The target is Golgi SNAP receptor complex member 1, from Pentapetalae.

Target sequence: MEVSSSWDALRKQARKLEAQLDEQMNSYRKVVSTKVSTKSDTTETDLESGIDQLLKQLQQLNSQMQAWVSSGGSEMVSHTLTRHQEILQDLTQVLWVLNQ

Starting nanobody, numbered sequentially along its chain: QVQLQESGGGLVQAGGSLRLSCAASGRTDIINAMGWFRKAPGKEREFVAAINLAVDTTYYADSVKGRFAFSRDNAKNTVYLQMNSLKPEDTAVYYCVANTSGVAVSPRAESWDYWGQGTQVTVSS

Here is the predicted structure of the unmutated complex.
């Protein structure tokens, strides 16, 4: 929703998702690093799927923040959006590495 | 839903090149990732290459890095796989894949929602 106060709400949601992703990524990292076999188990598959769903939500939120910035955001707000986009890219790269 | 149509397979000598194409149709607006898997006789489906459309980042299997190049044409909802320096072990049915339920690229075949019918690539010695 693009109400004038919506930027703060979008950013708060993004920070919450980013924190959740950090926690889930740490759990996933532990599961894959202690794995004895190359076979996936239910715990590993559930963690990966959950992380991917959170990434999708974060991408959608970043798209909403981009729309807000495009409608007249300041330089400071645009810089903040760039930071969130970089975090999203970093998280997707970590997941790729862990899935190797 | 999403439909995927591959083309460009065929027979080529080792060291040769082929370019595969995959056209997406249907609800292409909800596609978050596209890529390629391959299936050789007696082997499981193997990840080849894919792109995460959210961050515009392309990933390759180690076995094809430096030889295969992934590209796309957003106006046509089409992705391509340029396969150079082909080897007999690249012989396989190549499948176009797409994901709408998540955004990450995964080497696991079961993580991909949509699959094309496949195109045969045969590399002779």
């Amino acid at each position: 929703m693009e109400v004038s106060s919506s930027w703060d709400a979008l950013r708060k949601q993004a920070r919450k998702l980013e924190a959740q992703l950090d926690e889930q990524m740490n759990s996933y990292r532990k599961v894959v690093s202690t794995k004895v076999s190359t076979k996936s188990d239910t715990t590993e598959t559930d963690l990966e799927s959950g992380i991917d769903q959170l990434l999708k939500q974060l991408q959608q939120l970043n798209s909403q923040m981009q729309a807000w910035v495009s409608s007249g955001g300041s330089e400071m707000v645009s810089h903040t959006l760039t930071r969130h986009q970089e975090i999203l890219q970093d998280l997707t790269q970590v997941l790729w590495v862990l899935n190797q | 839903q999403v439909q995927l149509q591959e083309s460009g397979g065929g027979l080529v000598q080792a060291g040769g090149s082929l370019r595969l194409s995959c056209a997406a149709s249907g609800r292409t607006d909800i596609i978050n990732a596209m890529g390629w898997f391959r299936k050789a006789p007696g082997k499981e489906r193997e990840f080849v290459a894919a792109i995460n459309l959210a961050v515009d980042t392309t990933y390759y299997a180690d076995s094809v890095k430096g030889r295969f190049a992934f590209s796309r044409d957003n106006a046509k909802n089409t992705v391509y796989l340029q396969m150079n320096s082909l080897k007999p072990e690249d012989t396989a049915v190549y499948y176009c894949v797409a994901n709408t339920s998540g955004v990450a690229v995964s080497p696991r075949a079961e993580s991909w929602d949509y699959w094309g019918q496949g195109t045969q690539v045969t590399v002779s010695s």

Nothing here was measured: all structures and effects on binding are computed predictions.

## Binder position 102

Q: One candidate has arginine in place of Gly102, a CDR3 residue that grazes the target's Asp52. Which is predicted to bind more tightly, it or the parent sequence, the best design so far?

A: The parent sequence. Arginine forms a salt bridge with the target's Glu48, but binder Ser101 loses its backbone hydrogen bond to target Gln53. The loop may need glycine's flexibility here.

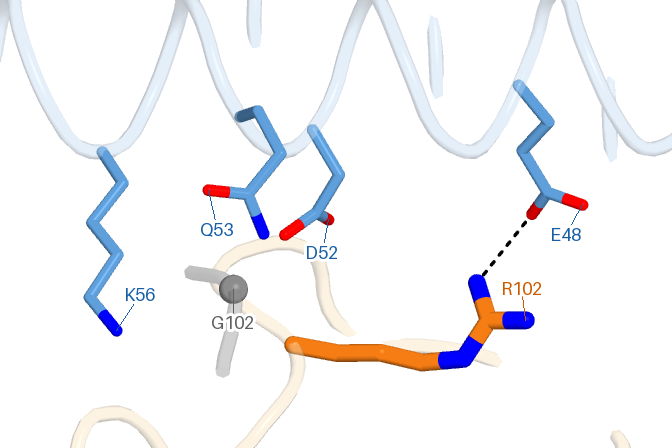
Arginine in place of Gly102 near target Glu48, Asp52 and Gln53, with the old side chain gray, the new one orange and target residues blue. These views use one predicted model apiece and draw its polar contacts as dashes; the text counts only contacts that most of the models share.

## Binder positions 59 and 101

Q: Glutamate goes in place of both Tyr59, which rests against the target's Gln93 and Trp96 from CDR2, and Ser101, whose backbone bonds to target Gln53. Is that a predicted upgrade or downgrade?

A: A large downgrade, with no reliable binding pose. Losing an aromatic contact could hurt, as could adding negative charge near an acidic surface, but the effects cannot be separated.

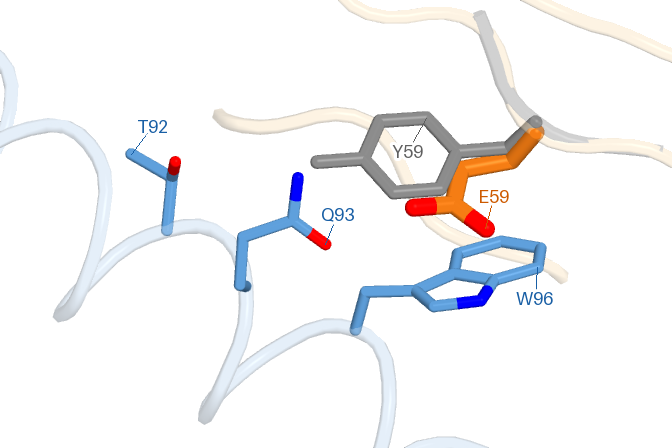
Glutamate in place of Tyr59, overlaid on the earlier pose, with target Thr92, Gln93 and Trp96.

## Binder positions 101 and 104

Q: Ser101 bonds to the target's Gln53, while Ala104 touches target Leu95 and bonds through its backbone to Asp52. Do glutamate in place of Ser101 and leucine in place of Ala104 leave predicted binding unchanged?

A: No, it falls sharply, and the model finds no convincing placement. Glutamate at 101 is common to this candidate and the previous one, making it a suspect, though it is never tested alone.

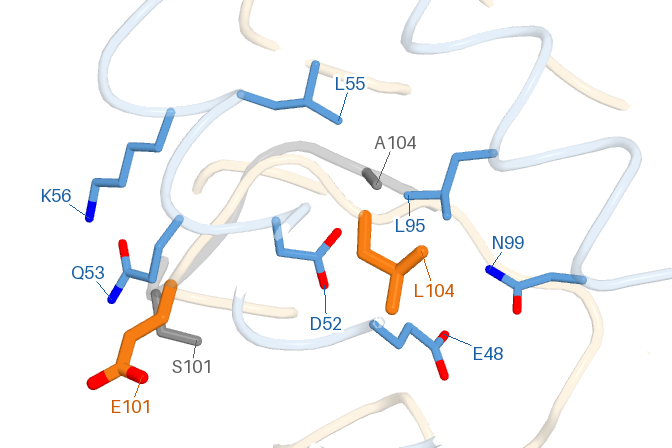
Leucine in place of Ala104 and glutamate in place of Ser101, with target Asp52, Gln53 and Leu95.

## Binder position 101

Q: Is the candidate with only phenylalanine in place of Ser101, the backbone partner of target Gln53, a better binder in the model?

A: No, a much poorer one, with no dependable pose. Although serine's bond comes from its backbone, a larger side chain may crowd the loop out of position, which would fit the glutamate results too.

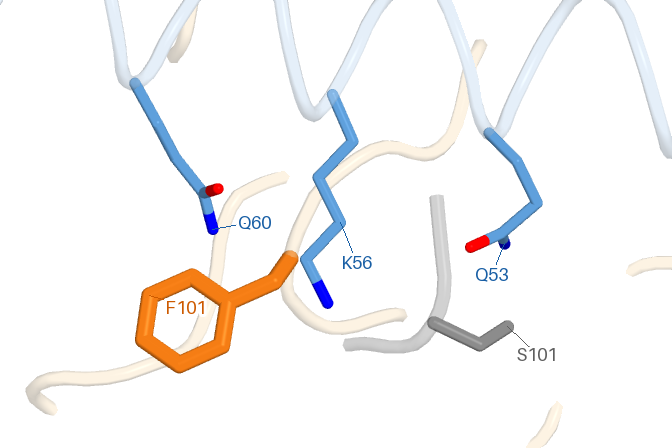
Phenylalanine in place of Ser101, overlaid on the earlier pose, with target Gln53, Lys56 and Gln60.

## Binder positions 103 and 108

Q: In CDR3, Val103 lies against the target's Leu55 and Lys56 and bonds through its backbone to Asp52, while Arg108 forms a salt bridge with target Glu48. With alanine in place of Val103 and aspartate in place of Arg108, is binding expected to hold, rise or fall?

A: It is likely to fall steeply, and no trustworthy pose emerges. Alanine offers less nonpolar surface and aspartate would repel Glu48, so either could be responsible.

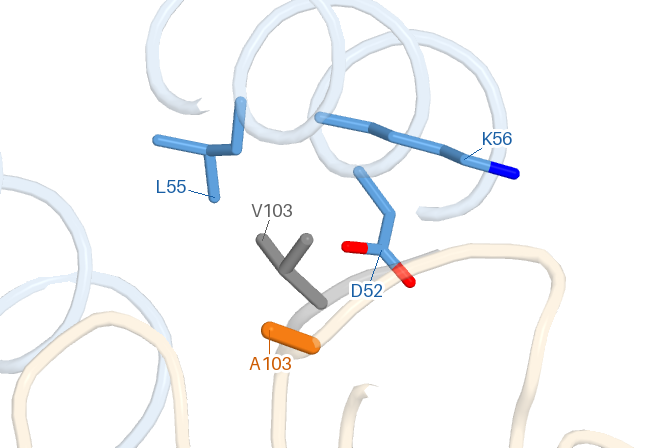
Alanine in place of Val103, overlaid on the earlier pose, with target Asp52, Leu55 and Lys56.

## Binder position 59

Q: Arginine goes in place of Tyr59, whose ring meets the target's Gln93 and Trp96. Does the candidate or the parent sequence have the tighter predicted binding?

A: The parent sequence, by far. The candidate cannot be placed with confidence. Since both charges have now fared badly here, the aromatic ring beside Trp96 is probably what matters.

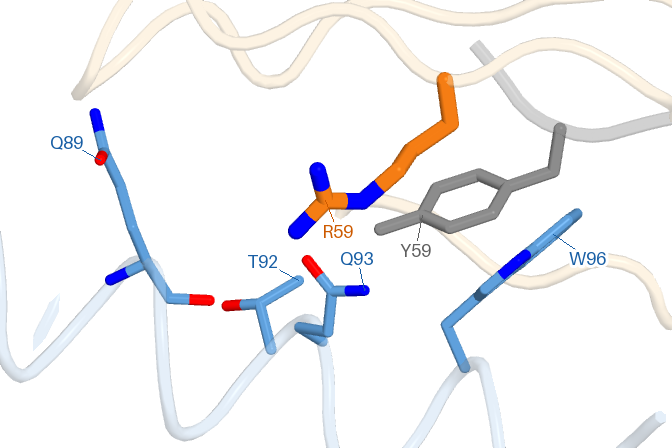
Arginine in place of Tyr59, with target Gln89, Thr92, Gln93 and Trp96.

## Binder positions 55 and 108

Q: Val55 in CDR2 touches the target's Leu88 and Gln89, and Arg108 pairs with target Glu48. Do leucine in place of Val55 and phenylalanine in place of Arg108 make for a predicted upgrade or downgrade?

A: A downgrade. The binder takes a different pose, with the leucine against target Gln85 and Glu86 and the phenylalanine against target Leu95. Losing the salt bridge may let it shift, though the leucine could also contribute.

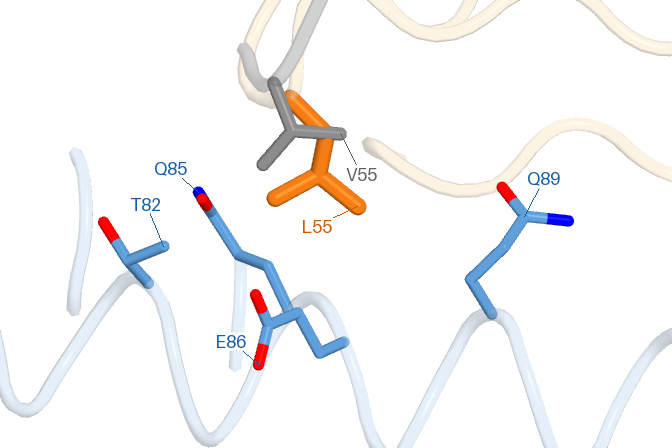
Leucine in place of Val55, with the old binder overlaid on the new pose near target Gln85, Glu86 and Gln89.

## Binder position 105

Q: Val105 in CDR3 sits against the target's Trp96. Does phenylalanine in place of Val105 leave computed binding unchanged?

A: No, it drops greatly, leaving no credible pose. Binder Phe47, Tyr59 and Pro107 already gather around Trp96, so there may be no room for another ring.

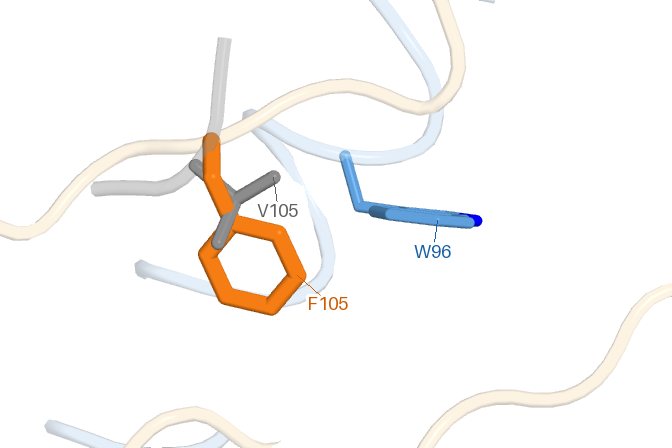
Phenylalanine in place of Val105, with target Trp96.

## Binder position 104

Q: Ala104 contacts the target's Leu95 and makes a backbone hydrogen bond to Asp52. Does phenylalanine in place of Ala104 give a better predicted binder?

A: No, they are about on par, and the parent sequence stays. The backbone bond survives, the ring touches target Glu48, Asp52, Leu95 and Asn99, and binder Arg108 gains a hydrogen bond to Asn99. There seems to be room, but covering acidic groups with a nonpolar ring may cancel the benefit.

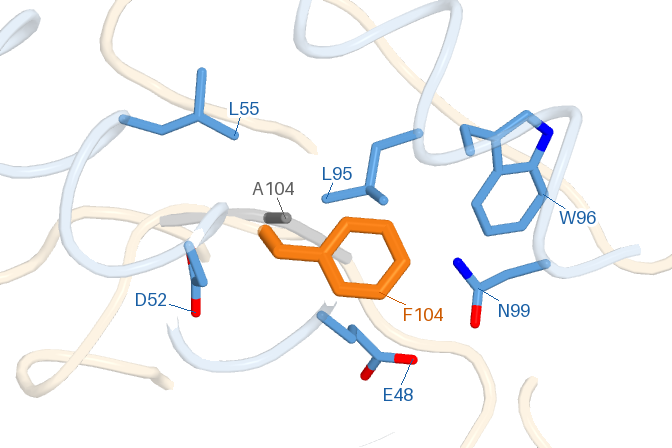
Phenylalanine in place of Ala104, with target Glu48, Asp52, Leu95 and Asn99.

## Binder position 108

Q: With valine in place of Arg108, the salt-bridge partner of target Glu48, is the candidate expected to keep, gain or lose binding?

A: It is likely to lose a great deal, and its pose is uncertain. Valine is short and uncharged, so this lone substitution suggests that the salt bridge helps anchor the loop.

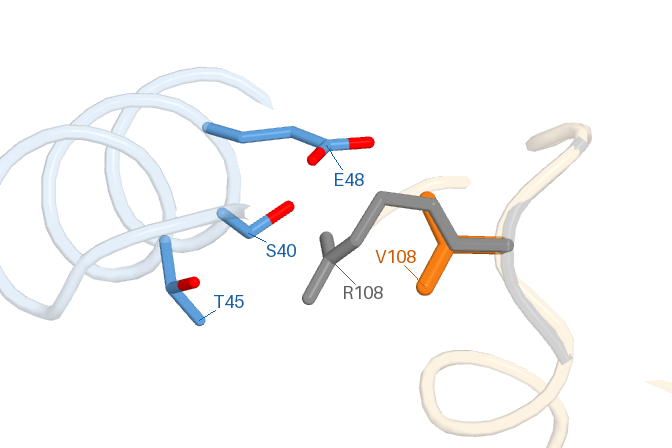
Valine in place of Arg108, overlaid on the earlier pose, with target Ser40, Thr45 and Glu48.

## Binder positions 103 and 107

Q: Val103 meets the target's Asp52, Leu55 and Lys56, and Pro107 meets target Trp96 and Asn99. Which binds more tightly in the model, the parent sequence or a candidate with isoleucine in place of Val103 and methionine in place of Pro107?

A: The parent sequence does. Isoleucine keeps valine's contacts, methionine keeps Trp96 but trades Asn99 for Gln100, and binder Ala104 now presses against target Asp52. Losing proline's rigidity is a plausible cause, though neither substitution is isolated.

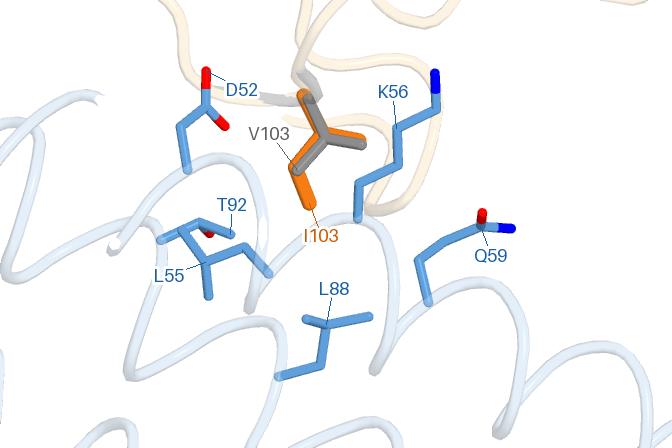
Isoleucine in place of Val103, with target Asp52, Leu55 and Lys56.

## Binder position 32

Q: Asn32 in CDR1 only brushes the target's Lys56. Is threonine in place of Asn32 a predicted upgrade or downgrade?

A: Neither; it is a sideways move and is not kept. Threonine brushes Lys56 just as lightly, so this position probably contributes little with either residue.

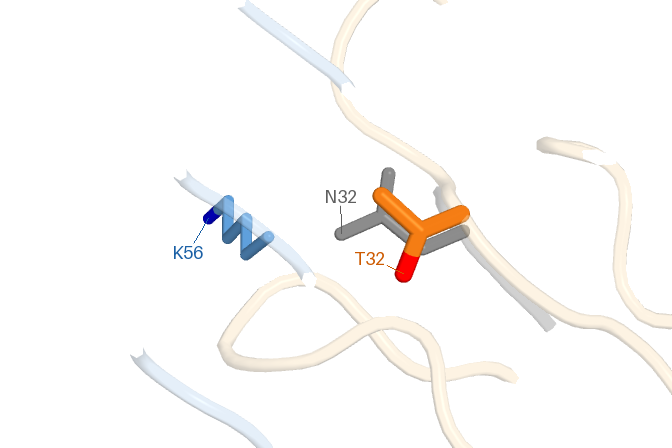
Threonine in place of Asn32, with target Lys56.

## Binder position 106

Q: Ser106 in CDR3 makes only glancing contact with the target's Glu48 and Asn99. Does glycine in place of Ser106 leave predicted binding unchanged?

A: No, it goes down sharply, with no well-defined pose. Such faint contacts do not explain the loss. Glycine may loosen the loop that presents the neighbouring residues.

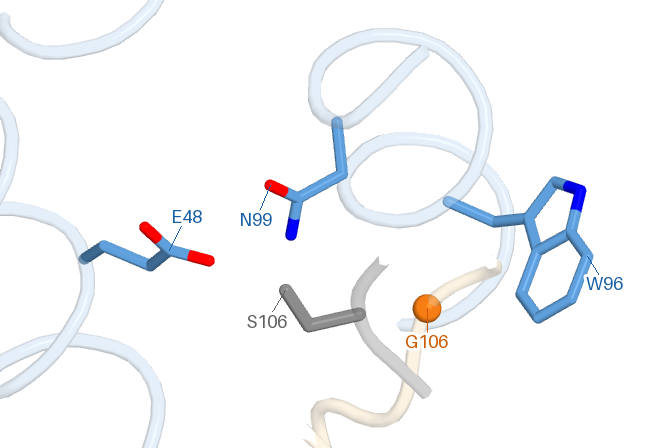
Glycine in place of Ser106, with target Glu48, Trp96 and Asn99.

## Binder position 108 again

Q: Arg108 pairs with the target's Glu48. Is the candidate with lysine in place of Arg108 predicted to be a better binder?

A: Yes, and it becomes the parent sequence. Lysine keeps the salt bridge to Glu48 and also reaches target Glu44. Positive charge appears to be the requirement here, and lysine's compact tip may fit better between these glutamates.

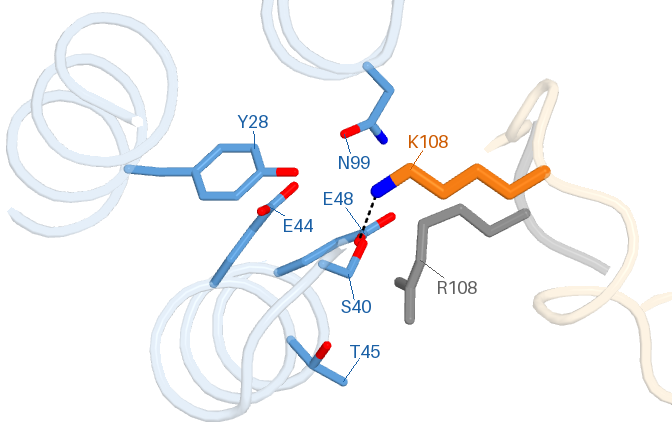
Lysine in place of Arg108, with target Glu44 and Glu48.

## Binder positions 55 and 104

Q: Val55 touches the target's Leu88 and Gln89, and Ala104 meets target Asp52 and Leu95. With glutamine in place of Val55 and arginine in place of Ala104, is binding expected to hold, rise or fall?

A: It is likely to rise greatly, and both substitutions join Lys108 in the parent sequence. Glutamine keeps valine's contacts, lies against target Thr92 and hydrogen-bonds to target Gln59 and Thr92. Arginine keeps the backbone bond and the Leu95 contact while forming salt bridges with target Glu48 and Asp52.

Elsewhere, binder Asn52 gains a hydrogen bond to target Gln59 and binder Val103 now touches that residue, while binder Thr57 loses its bond to target Gln89. Both new side chains seem to match their polar surroundings, but the credit cannot be divided between them.

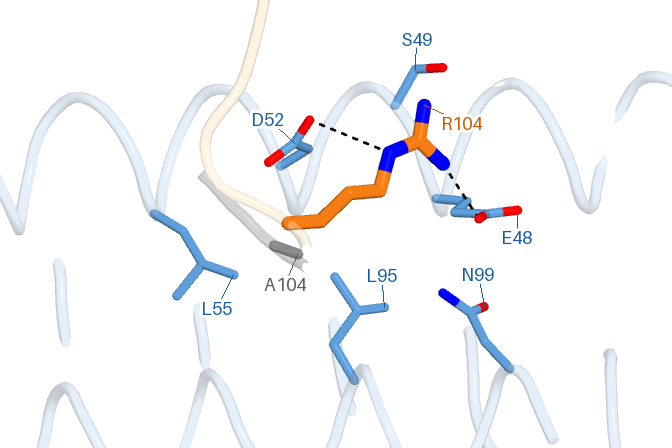
Arginine in place of Ala104, with target Glu48, Asp52 and Leu95.

## Binder positions 104 and 106

Q: Arg104 bridges to the target's Glu48 and Asp52 and touches Leu95, while Ser106 skims target Glu48, Trp96 and Asn99. Which has the tighter predicted binding, the parent sequence or a candidate with tryptophan in place of Arg104 and valine in place of Ser106?

A: The parent sequence, by a wide margin. Tryptophan spreads over target Tyr28, Glu48, Asp52, Leu55, Leu95 and Asn99, and valine touches Asn99. However, arginine's salt bridges and backbone bond vanish, as do the hydrogen bonds from binder Gln55 to target Gln59 and binder Ser101 to target Gln53. Broader packing probably cannot replace these polar contacts, though valine may share the blame.

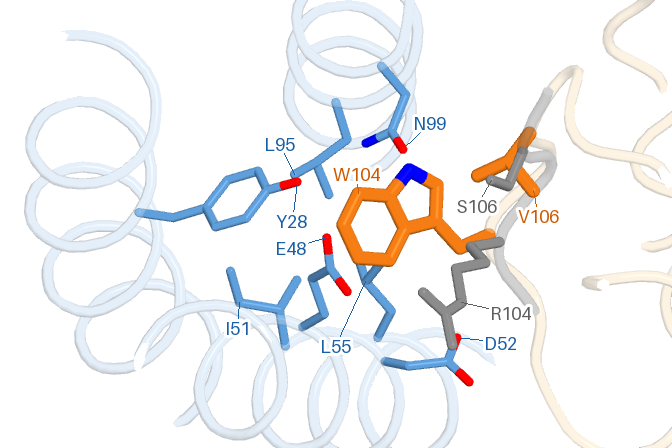
Tryptophan in place of Arg104 and valine in place of Ser106, with target Tyr28, Glu48, Asp52, Leu95 and Asn99.

## The best design

The best design carries Gln55, Arg104 and Lys108. It is predicted to bind far better than the starting nanobody, with a confidently modelled interface.

Final sequence: QVQLQESGGGLVQAGGSLRLSCAASGRTDIINAMGWFRKAPGKEREFVAAINLAQDTTYYADSVKGRFAFSRDNAKNTVYLQMNSLKPEDTAVYYCVANTSGVRVSPKAESWDYWGQGTQVTVSS

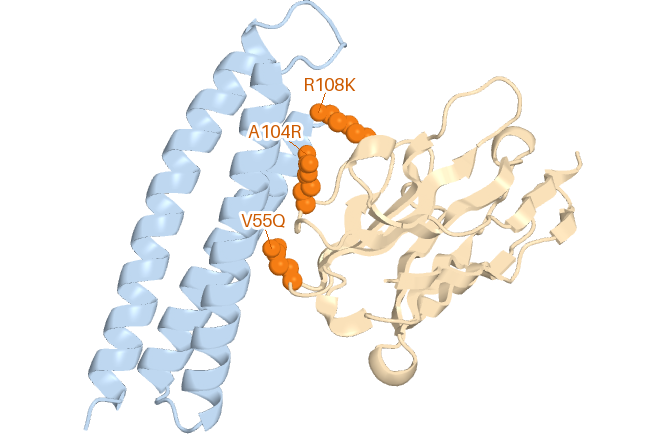
The whole final complex, with the target pale blue, the binder pale orange and the side chains that differ from the start as orange spheres.

## What the target wants

The predictions favor positive charge facing the target's Glu44, Glu48 and Asp52, supplied by lysine at binder position 108 and arginine at 104. Placement matters, since arginine at 102 also reaches Glu48 yet lowers predicted binding.

Around the target's Trp96, they favor keeping the binder's aromatic Phe47 and Tyr59 and its compact Val105 and Pro107. Binder Val103 covers target Leu55 and Lys56, while binder Asn52 and Gln55 offer hydrogen bonds to target Gln59, with Gln55 also reaching Thr92. The binder's small Ser101, Gly102 and Ser106 are best retained, probably because they let CDR3 present its backbone to target Asp52 and Gln53.

In the binder, the predictions argue against removing the positive charge at 108, putting a charge at 59, adding bulk at 101 or 105, and using glycine at 106. Large aromatics at 104 touch more of the target, but no candidate carrying one improves predicted binding.